A nanobody against a cyanobacterial calcium-binding protein

Our target was a calcium-binding protein from Cyanophyceae, possibly a single domain of it.

Target sequence: MRDGRQFIGNNQILNTGSGNDTVNVRFAVGGNNIRTASGNDIVYAGTNNRIDTGAGDDILFLGSASGNNIVTGGSGQDLFWITENDALLPANTNIIADYRANQGDLIGFFSTSLSWDSLGTDWDYRQAGANTIIEAFGQDMAILNGINASTLTQANFIFN

The site lay across several strands and their adjoining loops. The strands presented hydrophobic side chains, including I42, Y44, I59, F61, L79 and W81, while the loops supplied F110 and polar residues such as N40, D57, Q77, E84 and N85.

The binder was a nanobody, numbered here sequentially rather than by an antibody scheme.

Starting design: QVQLQESGGGLVQAGGSLRLSCAASGNTFGIFTMGWYRQAPGKERELVAGITVFGSISYADSVKGRFTISRDNAKNTVYLQMNSLKPEDTAVYYCAVKSTVFDGRIRLVDYWGQGTQVTVSS

Structure prediction before any mutation:
């Protein structure tokens, strides 16, 4: 197991309970329902999973596999990494169901050449109905459910 | 805190090979990138190679094709295989890791090893 618990099944319900957990579903077939509950948790999302990290400051890596995850960060400050690198982008958009700027939640670009200064050139975000869509390199990466795009600023993003 | 233990440096003739290792210990929970930097006398520290938790790799142009980075996530250890060494590769090589730290908020923090000398004689 590279980063703690690794799961390759589908249609499973996994609850890791309290404590700082690492859950790796990067290679799971999909359809899983994953809850890490309280604690500062790290989740490597796979394809087509429902993930709820609950309370605490949580890290979700959404940039790998084919995407199509629905993720809930819950309370606390959560960091949603939406890329894995410049070359390996999820084929299907991930949904962040509960992004909360007032709790310090962050949208991150992991291991890319992107920066805030490349906004409008290599990445952008836009209003789509009630939601914000974040795109990079011509692909829709993430949907922030129920978020007005005009409320986002540099403070909502982190680049690594 | 993360502690980094480097090994594998030394003196080697041009054209030779060395393998560097760096093991991370302590609070390794949030480590997401490991890598190697080097600093020759009178020069700025420069990235040599980096590898993410996903296995995505970057190399400095000057070492591409000669150096190979790898990591063992279970051991929190990163390796640098250095082949076809040149006198220009002489430097102190530093292991570095990038980690997420949970300290009332999420922070990204870099940790550095103490360095290991690599000397390539002509």
């Amino acid at each position: 197991m590279r980063d703690g618990r690794q799961f390759i099944g589908n249609n499973q319900i996994l609850n890791t309970g309290s404590g700082n957990d690492t859950v790796n579903v990067r290679f799971a077939v999909g359809g899983n329902n994953i809850r890490t509950a309280s604690g500062n948790d790290i989740v490597y999302a796979g394809t087509n999973n429902r993930i709820d990290t609950g309370a605490g400051d949580d890290i979700l890596f959404l940039g790998s596999a084919s995407g199509n995850n629905i993720v809930t960060g819950g309370s606390g400050q959560d960091l949603f990494w939406i890329t894995e690198n410049d070359a390996l982008l999820p084929a299907n958009t991930n949904i962040i169901a509960d992004y909360r700027a007032n709790q310090g939640d962050l949208i991150g670009f992991f291991s890319t050449s992107l920066s805030w200064d490349s906004l409008g050139t290599d990445w952008d975000y836009r209003q789509a109905g009630a939601n914000t869509i974040i795109e990079a390199f011509g692909q829709d990466m993430a949907i922030l459910n129920g978020i007005n795009a005009s409320t986002l600023t540099q403070a909502n993003f982190i680049f690594n | 805190q993360v502690q980094l233990q480097e090994s594998g440096g030394g003196l080697v003739q041009a054209g030779g090979s060395l393998r560097l290792s760096c093991a991370a210990s302590g609070n390794t929970f949030g480590i997401f990138t490991m890598g190697w930097y080097r600093q020759a006398p009178g020069k700025e520290r420069e990235l040599v190679a980096g590898i993410t938790v996903f296995g995505s790799i970057s190399y400095a142009d000057s070492v591409k094709g000669r150096f190979t980075i790898s990591r063992d996530n279970a051991k929190n250890t990163v390796y640098l295989q250095m082949n076809s060494l040149k006198p220009e590769d002489t430097a102190v090589y530093y292991c570095a890791v990038k980690s997420t730290v949970f300290d009332g908020r999420i922070r990204l923090v870099d940790y550095w090893g103490q360095g290991t000398q690599v000397t390539v004689s002509s």

Every structure and binding verdict here came from computation, not experiment. A script chose the replacements, and each mutant was built on and compared with the best design so far, the baseline. Replaced residues always belonged to the binder.

Mutant 1. We began with F54→H in CDR2 and K98→T in CDR3. F54 lay against the target's R26, Y44, F61, E84 and F110, while K98 only grazed its N160. Predicted binding was greatly reduced, and the complex could not be modelled reliably. Histidine is smaller and more polar than phenylalanine and may have suited that aromatic patch poorly, although either replacement could have been responsible.

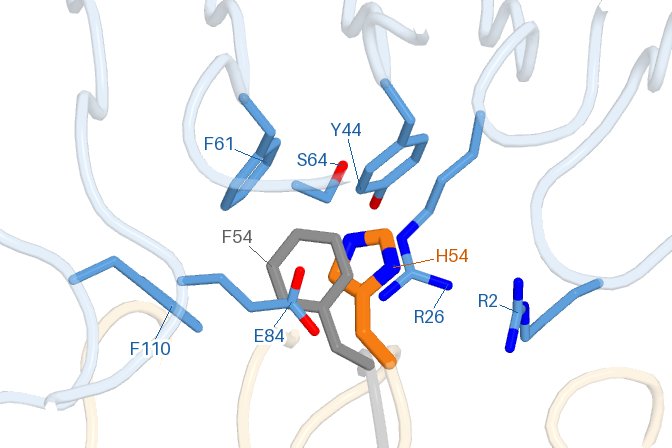
F54→H laid onto the earlier design's pose near the target's Y44, F61 and F110, with the old side chain gray, the new one orange and target residues blue. The close-ups each come from a single predicted structure, whose polar contacts are dashed; the text goes by what most predictions agree on, which may be fewer bonds.

Mutant 2. Next came T33→I in CDR1 and F102→H in CDR3. T33 just reached the target's F110, and F102 rested on its N40, D57 and I59. This was a far poorer predicted binder, with no trustworthy placement. A polar ring may have covered the target's I59 less well, but the larger residue at 33 was also a suspect.

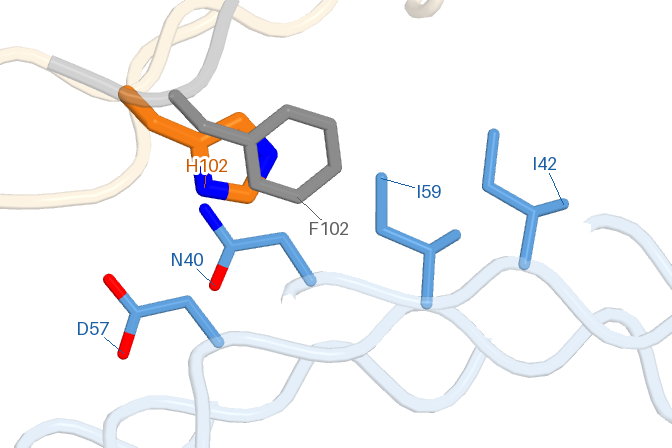
F102→H beside the target's N40, I42, D57 and I59.

Mutant 3. F29→L in CDR1 was paired with T52→V in CDR2. F29 sat against the target's N20, D21, N40, D41 and I42, and T52 against its F110. The pair was predicted to be strongly deleterious, leaving the binding position uncertain. Leucine offered that mostly polar patch neither a broad ring nor side-chain hydrogen bonds, and valine removed a hydroxyl. Either loss might have mattered.

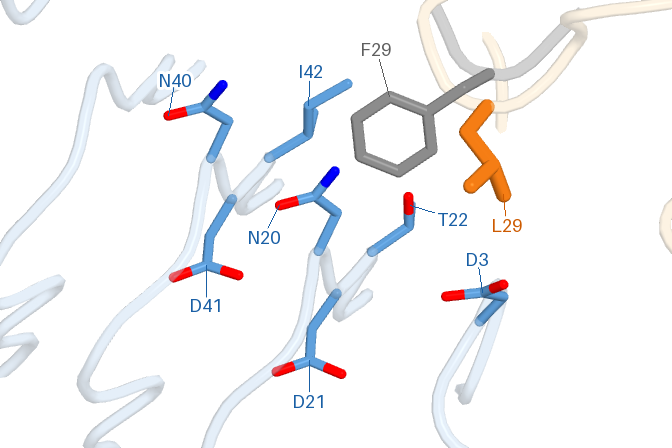
F29→L among the target's N20, D21, N40, D41 and I42.

Mutant 4. Both F102→S and I106→E fell in CDR3. F102 touched the target's N40, D57 and I59. I106 lay on its D57, I59, Q77, D78 and L79, with a backbone hydrogen bond to Q77. These replacements were expected to hurt badly, and no dependable complex emerged. Together they removed much hydrophobic surface and put a negative charge near two target aspartates, a plausible double penalty.

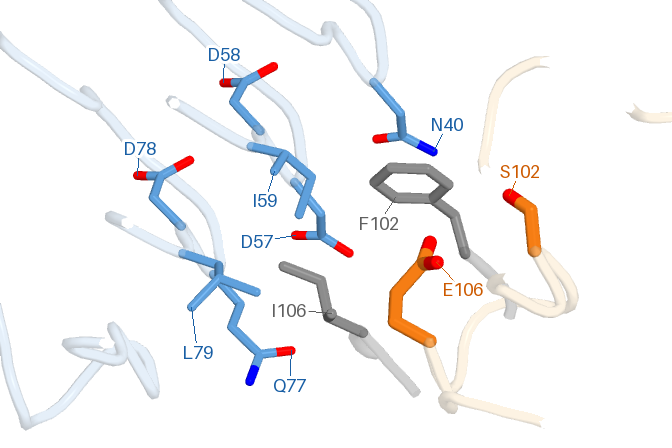
I106→E and F102→S laid onto the earlier design's pose by the target's D57, I59, D78 and L79.

Mutant 5. T33→I returned, now with V53→I in CDR2. T33 brushed the target's F110, and V53 leaned on its Y44. The combination was computed to be highly unfavorable and gave no reliable pose. The old contacts did not explain so large an effect. Isoleucine at 33 had now appeared in two poor mutants, but never alone.

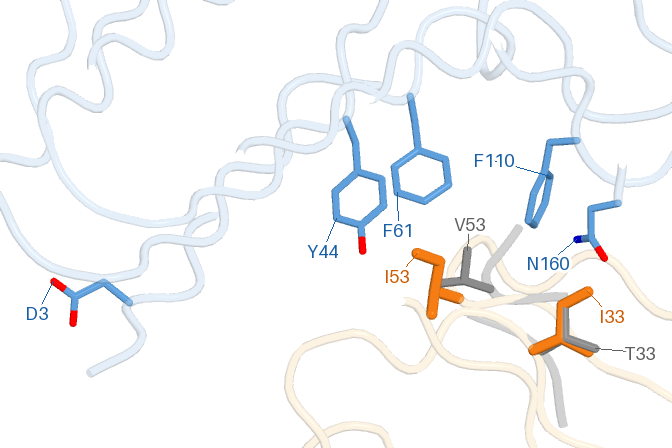
V53→I and T33→I near the target's Y44, F61, F110 and N160.

Mutant 6. Here the replacements were F29→R and, in CDR3, T100→V. F29 covered the target's N20, D21, N40, D41 and I42, while T100 touched its I59. Predicted binding was improved, and this became the baseline. R29 kept contact with the target's N20 and I42 and formed hydrogen bonds to its T22 and the backbone of D21 and N40. V100 stayed on I59, and the binder's F102 gained the target's I42. Arginine probably suited the oxygen-rich patch, and valine the nonpolar I59, though the credit could not be divided.

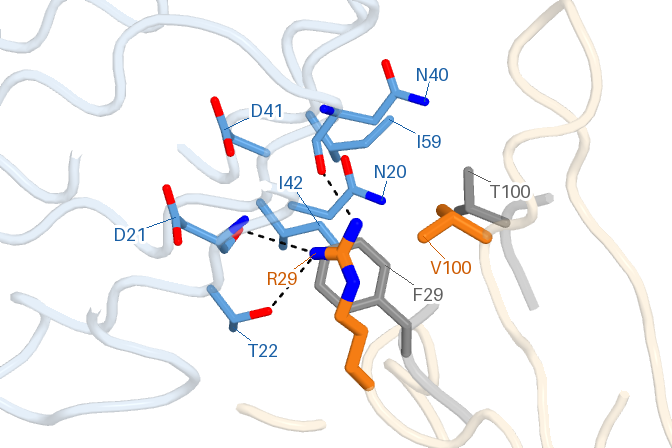
F29→R and T100→V with the target's N20, D21, T22, N40, I42 and I59.

Mutant 7. We then had F54→I with V100→S. F54 contacted the target's R26, Y44, F61, S64, E84 and F110, and its backbone bonded to R26. V100 rested on the target's I59. The result was a much poorer predicted binder that could not be placed with confidence. Isoleucine kept the hydrophobicity but lost the flat ring, and serine gave up nonpolar surface, so packing may have suffered in both places.

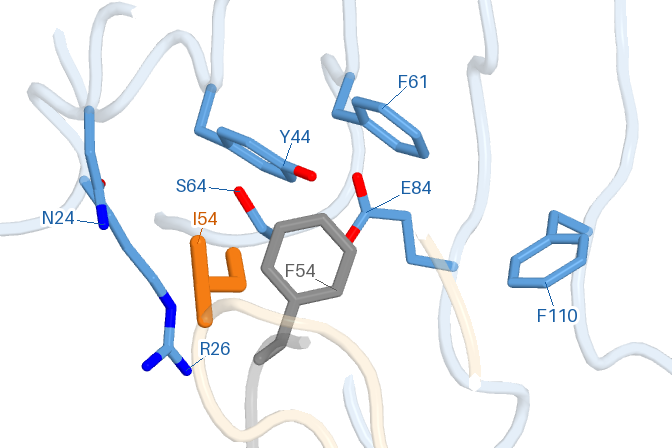
F54→I amid the target's R26, Y44, F61, E84 and F110.

Mutant 8. T33→N was combined with I57→T in CDR2. T33 was at the edge of contact with the target's F110, and I57 had no consistent partner. The pair was predicted to be beneficial, and both were carried into the new baseline. N33 lightly touched the target's F110 and N160, while T57 still made no lasting contact. An amide may have suited N160, but such faint contacts did not account for the gain.

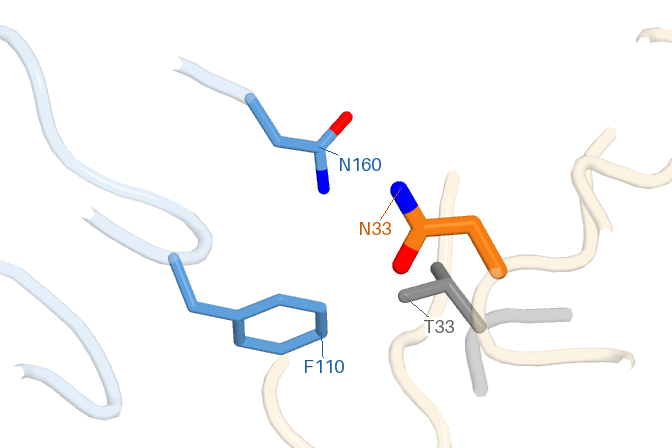
T33→N next to the target's F110 and N160.

Mutant 9. K98→A and L108→I both altered CDR3. K98 skimmed the target's N160, and L108 nestled against its W81 and I158. Predicted binding was sharply reduced, with no credible arrangement of the complex. Isoleucine branches closer to the backbone than leucine and may have fitted those neighbors poorly. Losing the long lysine, as in mutant 1, was another possible cause.

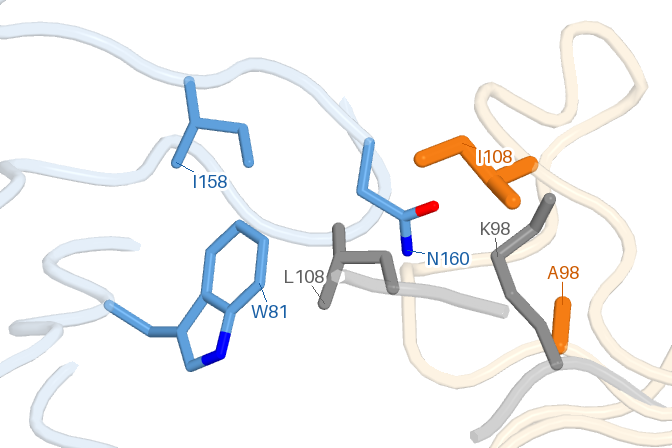
L108→I and K98→A laid onto the earlier design's pose near the target's W81, I158 and N160.

Mutant 10. K98→R came with its neighbor S99→K. K98 had only marginal contact with the target's N160, and S99 had no regular partner. The replacements were predicted to be neutral, so the baseline stood. R98 hydrogen-bonded to N160, and K99 found no stable contact. The binder's F32 left N160 and gained the target's I42, I59 and F61. A long basic residue at 98 seemed acceptable, but these extra contacts brought no net predicted gain.

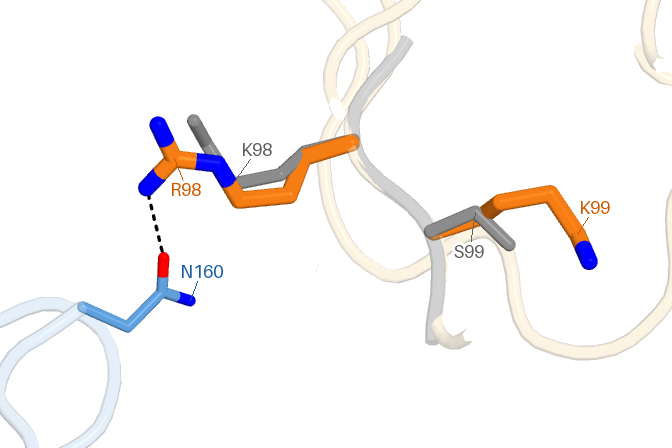
K98→R and S99→K with the target's N160.

Mutant 11. This one carried F32→M in CDR1 and V53→L. F32 lay on the target's F110 and N160, and V53 on its Y44. Predicted binding was essentially unchanged, and neither replacement was kept. M32 met the target's F61, W81 and F110, L53 shifted to F61, and the binder's N33 formed a hydrogen bond to N160. These flexible hydrophobic side chains apparently traded one set of contacts for a comparable one.

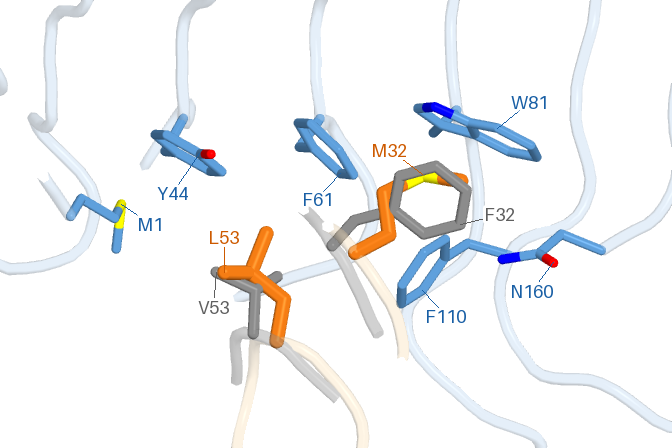
F32→M and V53→L among the target's Y44, F61, W81, F110 and N160.

Mutant 12. F32→W was joined by I106→T. F32 touched the target's F110 and N160, while I106 spanned its D57, I59, Q77, D78 and L79 and made the backbone bond to Q77. The pair was computed to be very unfavorable, and the pose was left unresolved. Tryptophan may have been too bulky, or threonine too small and polar to cover the target's I59 and L79.

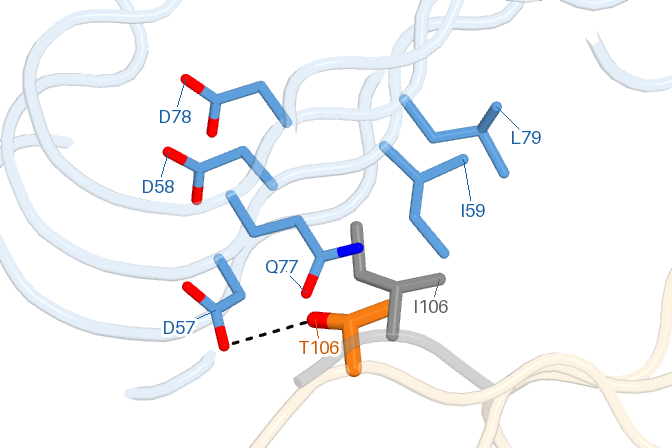
I106→T by the target's D57, I59, Q77, D78 and L79.

Mutant 13. The replacements were G30→A in CDR1 and S56→D in CDR2. In this baseline, G30 grazed the target's I42 and S56 its N85. The mutant was a better predicted binder and took over as the baseline. A30 lightly touched the target's I59, and D56 hydrogen-bonded to N85 despite sitting near the like-charged E84. The binder's F32 exchanged N160 for the target's I42, I59 and F61, while its F102 lost N40 and I42. The hydrogen bond may have helped, or alanine may have steadied CDR1. A similar F32 shift had brought no gain in mutant 10, so that alone was an unlikely explanation.

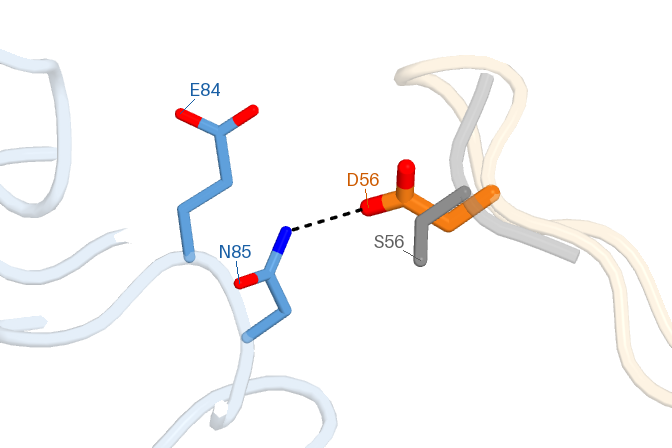
S56→D beside the target's E84 and N85.

Mutant 14. R29→E accompanied L108→Y. R29 now had a salt bridge to the target's D3, along with its hydrogen bonds to D21, T22 and N40 and contacts with N20 and I42. L108 lay against the target's W81, I158 and N160. The replacements were expected to hurt severely, and no convincing complex was found. Glutamate would face an acidic patch without arginine's hydrogen-bond donors, and tyrosine may have crowded W81.

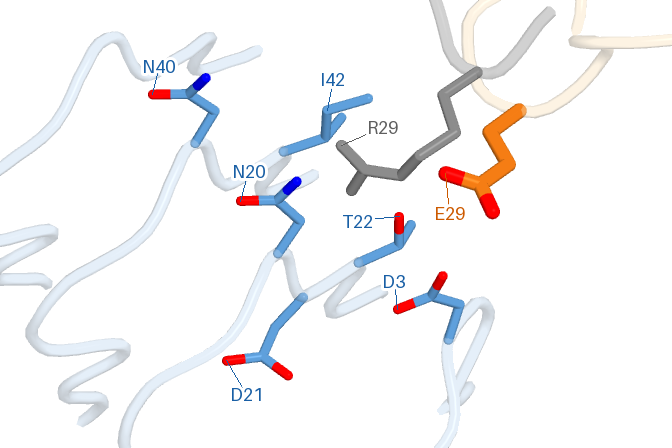
R29→E near the target's D3, D21, T22 and N40.

Mutant 15. R29→H was tried with F54→G. R29 held its polar network with the target's D3, D21, T22 and N40, and F54 sat among its R26, Y44, F61, E84 and F110. Predicted binding was heavily reduced, and the nanobody's placement became unreliable. Histidine, shorter and mostly uncharged, probably could not sustain that network, while glycine removed the ring at 54 altogether.

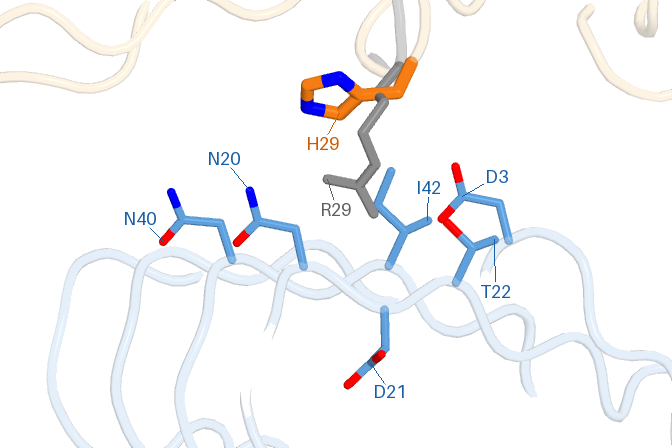
R29→H laid onto the earlier design's pose near the target's D3, D21, T22 and N40.

Mutant 16. V53→W was paired with I106→M. V53 touched the target's Y44, and I106 by now rested on its Q77, L79 and L106. The change was predicted to be strongly deleterious, with no well-defined binding mode. Tryptophan may have overfilled a space that accepted valine or leucine, or methionine may have lacked isoleucine's compact fit.

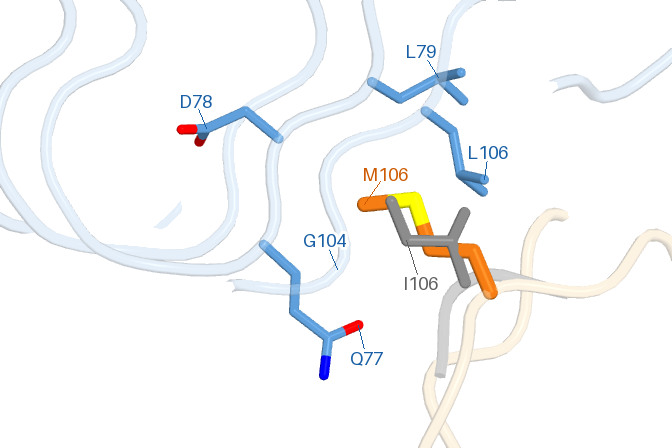
I106→M with the target's Q77, L79 and L106.

The best design overall was mutant 13, which had accumulated F29→R, G30→A, T33→N, S56→D, I57→T and T100→V. It was a far better predicted binder than the starting design, and its interface was modelled with confidence.

Final design: QVQLQESGGGLVQAGGSLRLSCAASGNTRAIFNMGWYRQAPGKERELVAGITVFGDTSYADSVKGRFTISRDNAKNTVYLQMNSLKPEDTAVYYCAVKSVVFDGRIRLVDYWGQGTQVTVSS

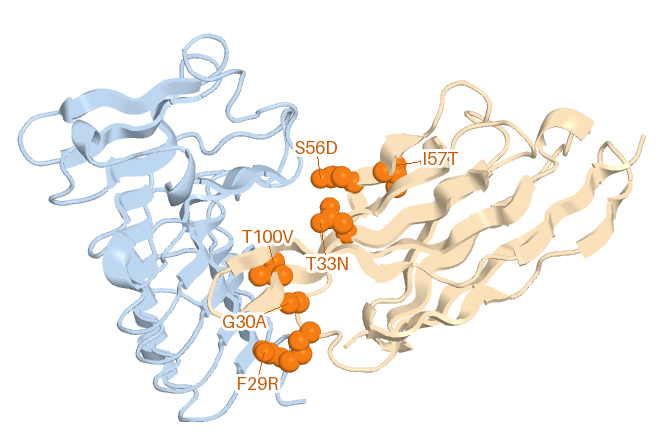
The final complex, with the target pale blue, the binder pale orange and the side chains that differ from the start as orange spheres.

So what did this target want? The predictions favored a hydrophobic center. The binder's F54 filled the patch formed by the target's Y44, F61 and F110, with V53 and T52 alongside. The binder's F32 covered the target's I42, I59, F61 and F110, and methionine there was tolerated together with leucine at 53. In CDR3, V100 and F102 lay on the target's I59, I106 on its L79, and L108 on its W81 and I158.

Around that center, the predictions favored polar partners: arginine at binder position 29 for the target's D3, D21, T22 and N40, asparagine at 33 for its N160, and aspartate at 56 for its N85. A backbone hydrogen bond also joined the binder's G104 to the target's Q77.

The predictions disfavored mutants that replaced F54, F102, I106 or L108, shortened K98, put tryptophan at 32 or 53 or isoleucine at 33, or brought negative charge to 29 or 106. Every replacement came with a partner, so these preferences were inferred from pairs, and none was established for a single residue alone.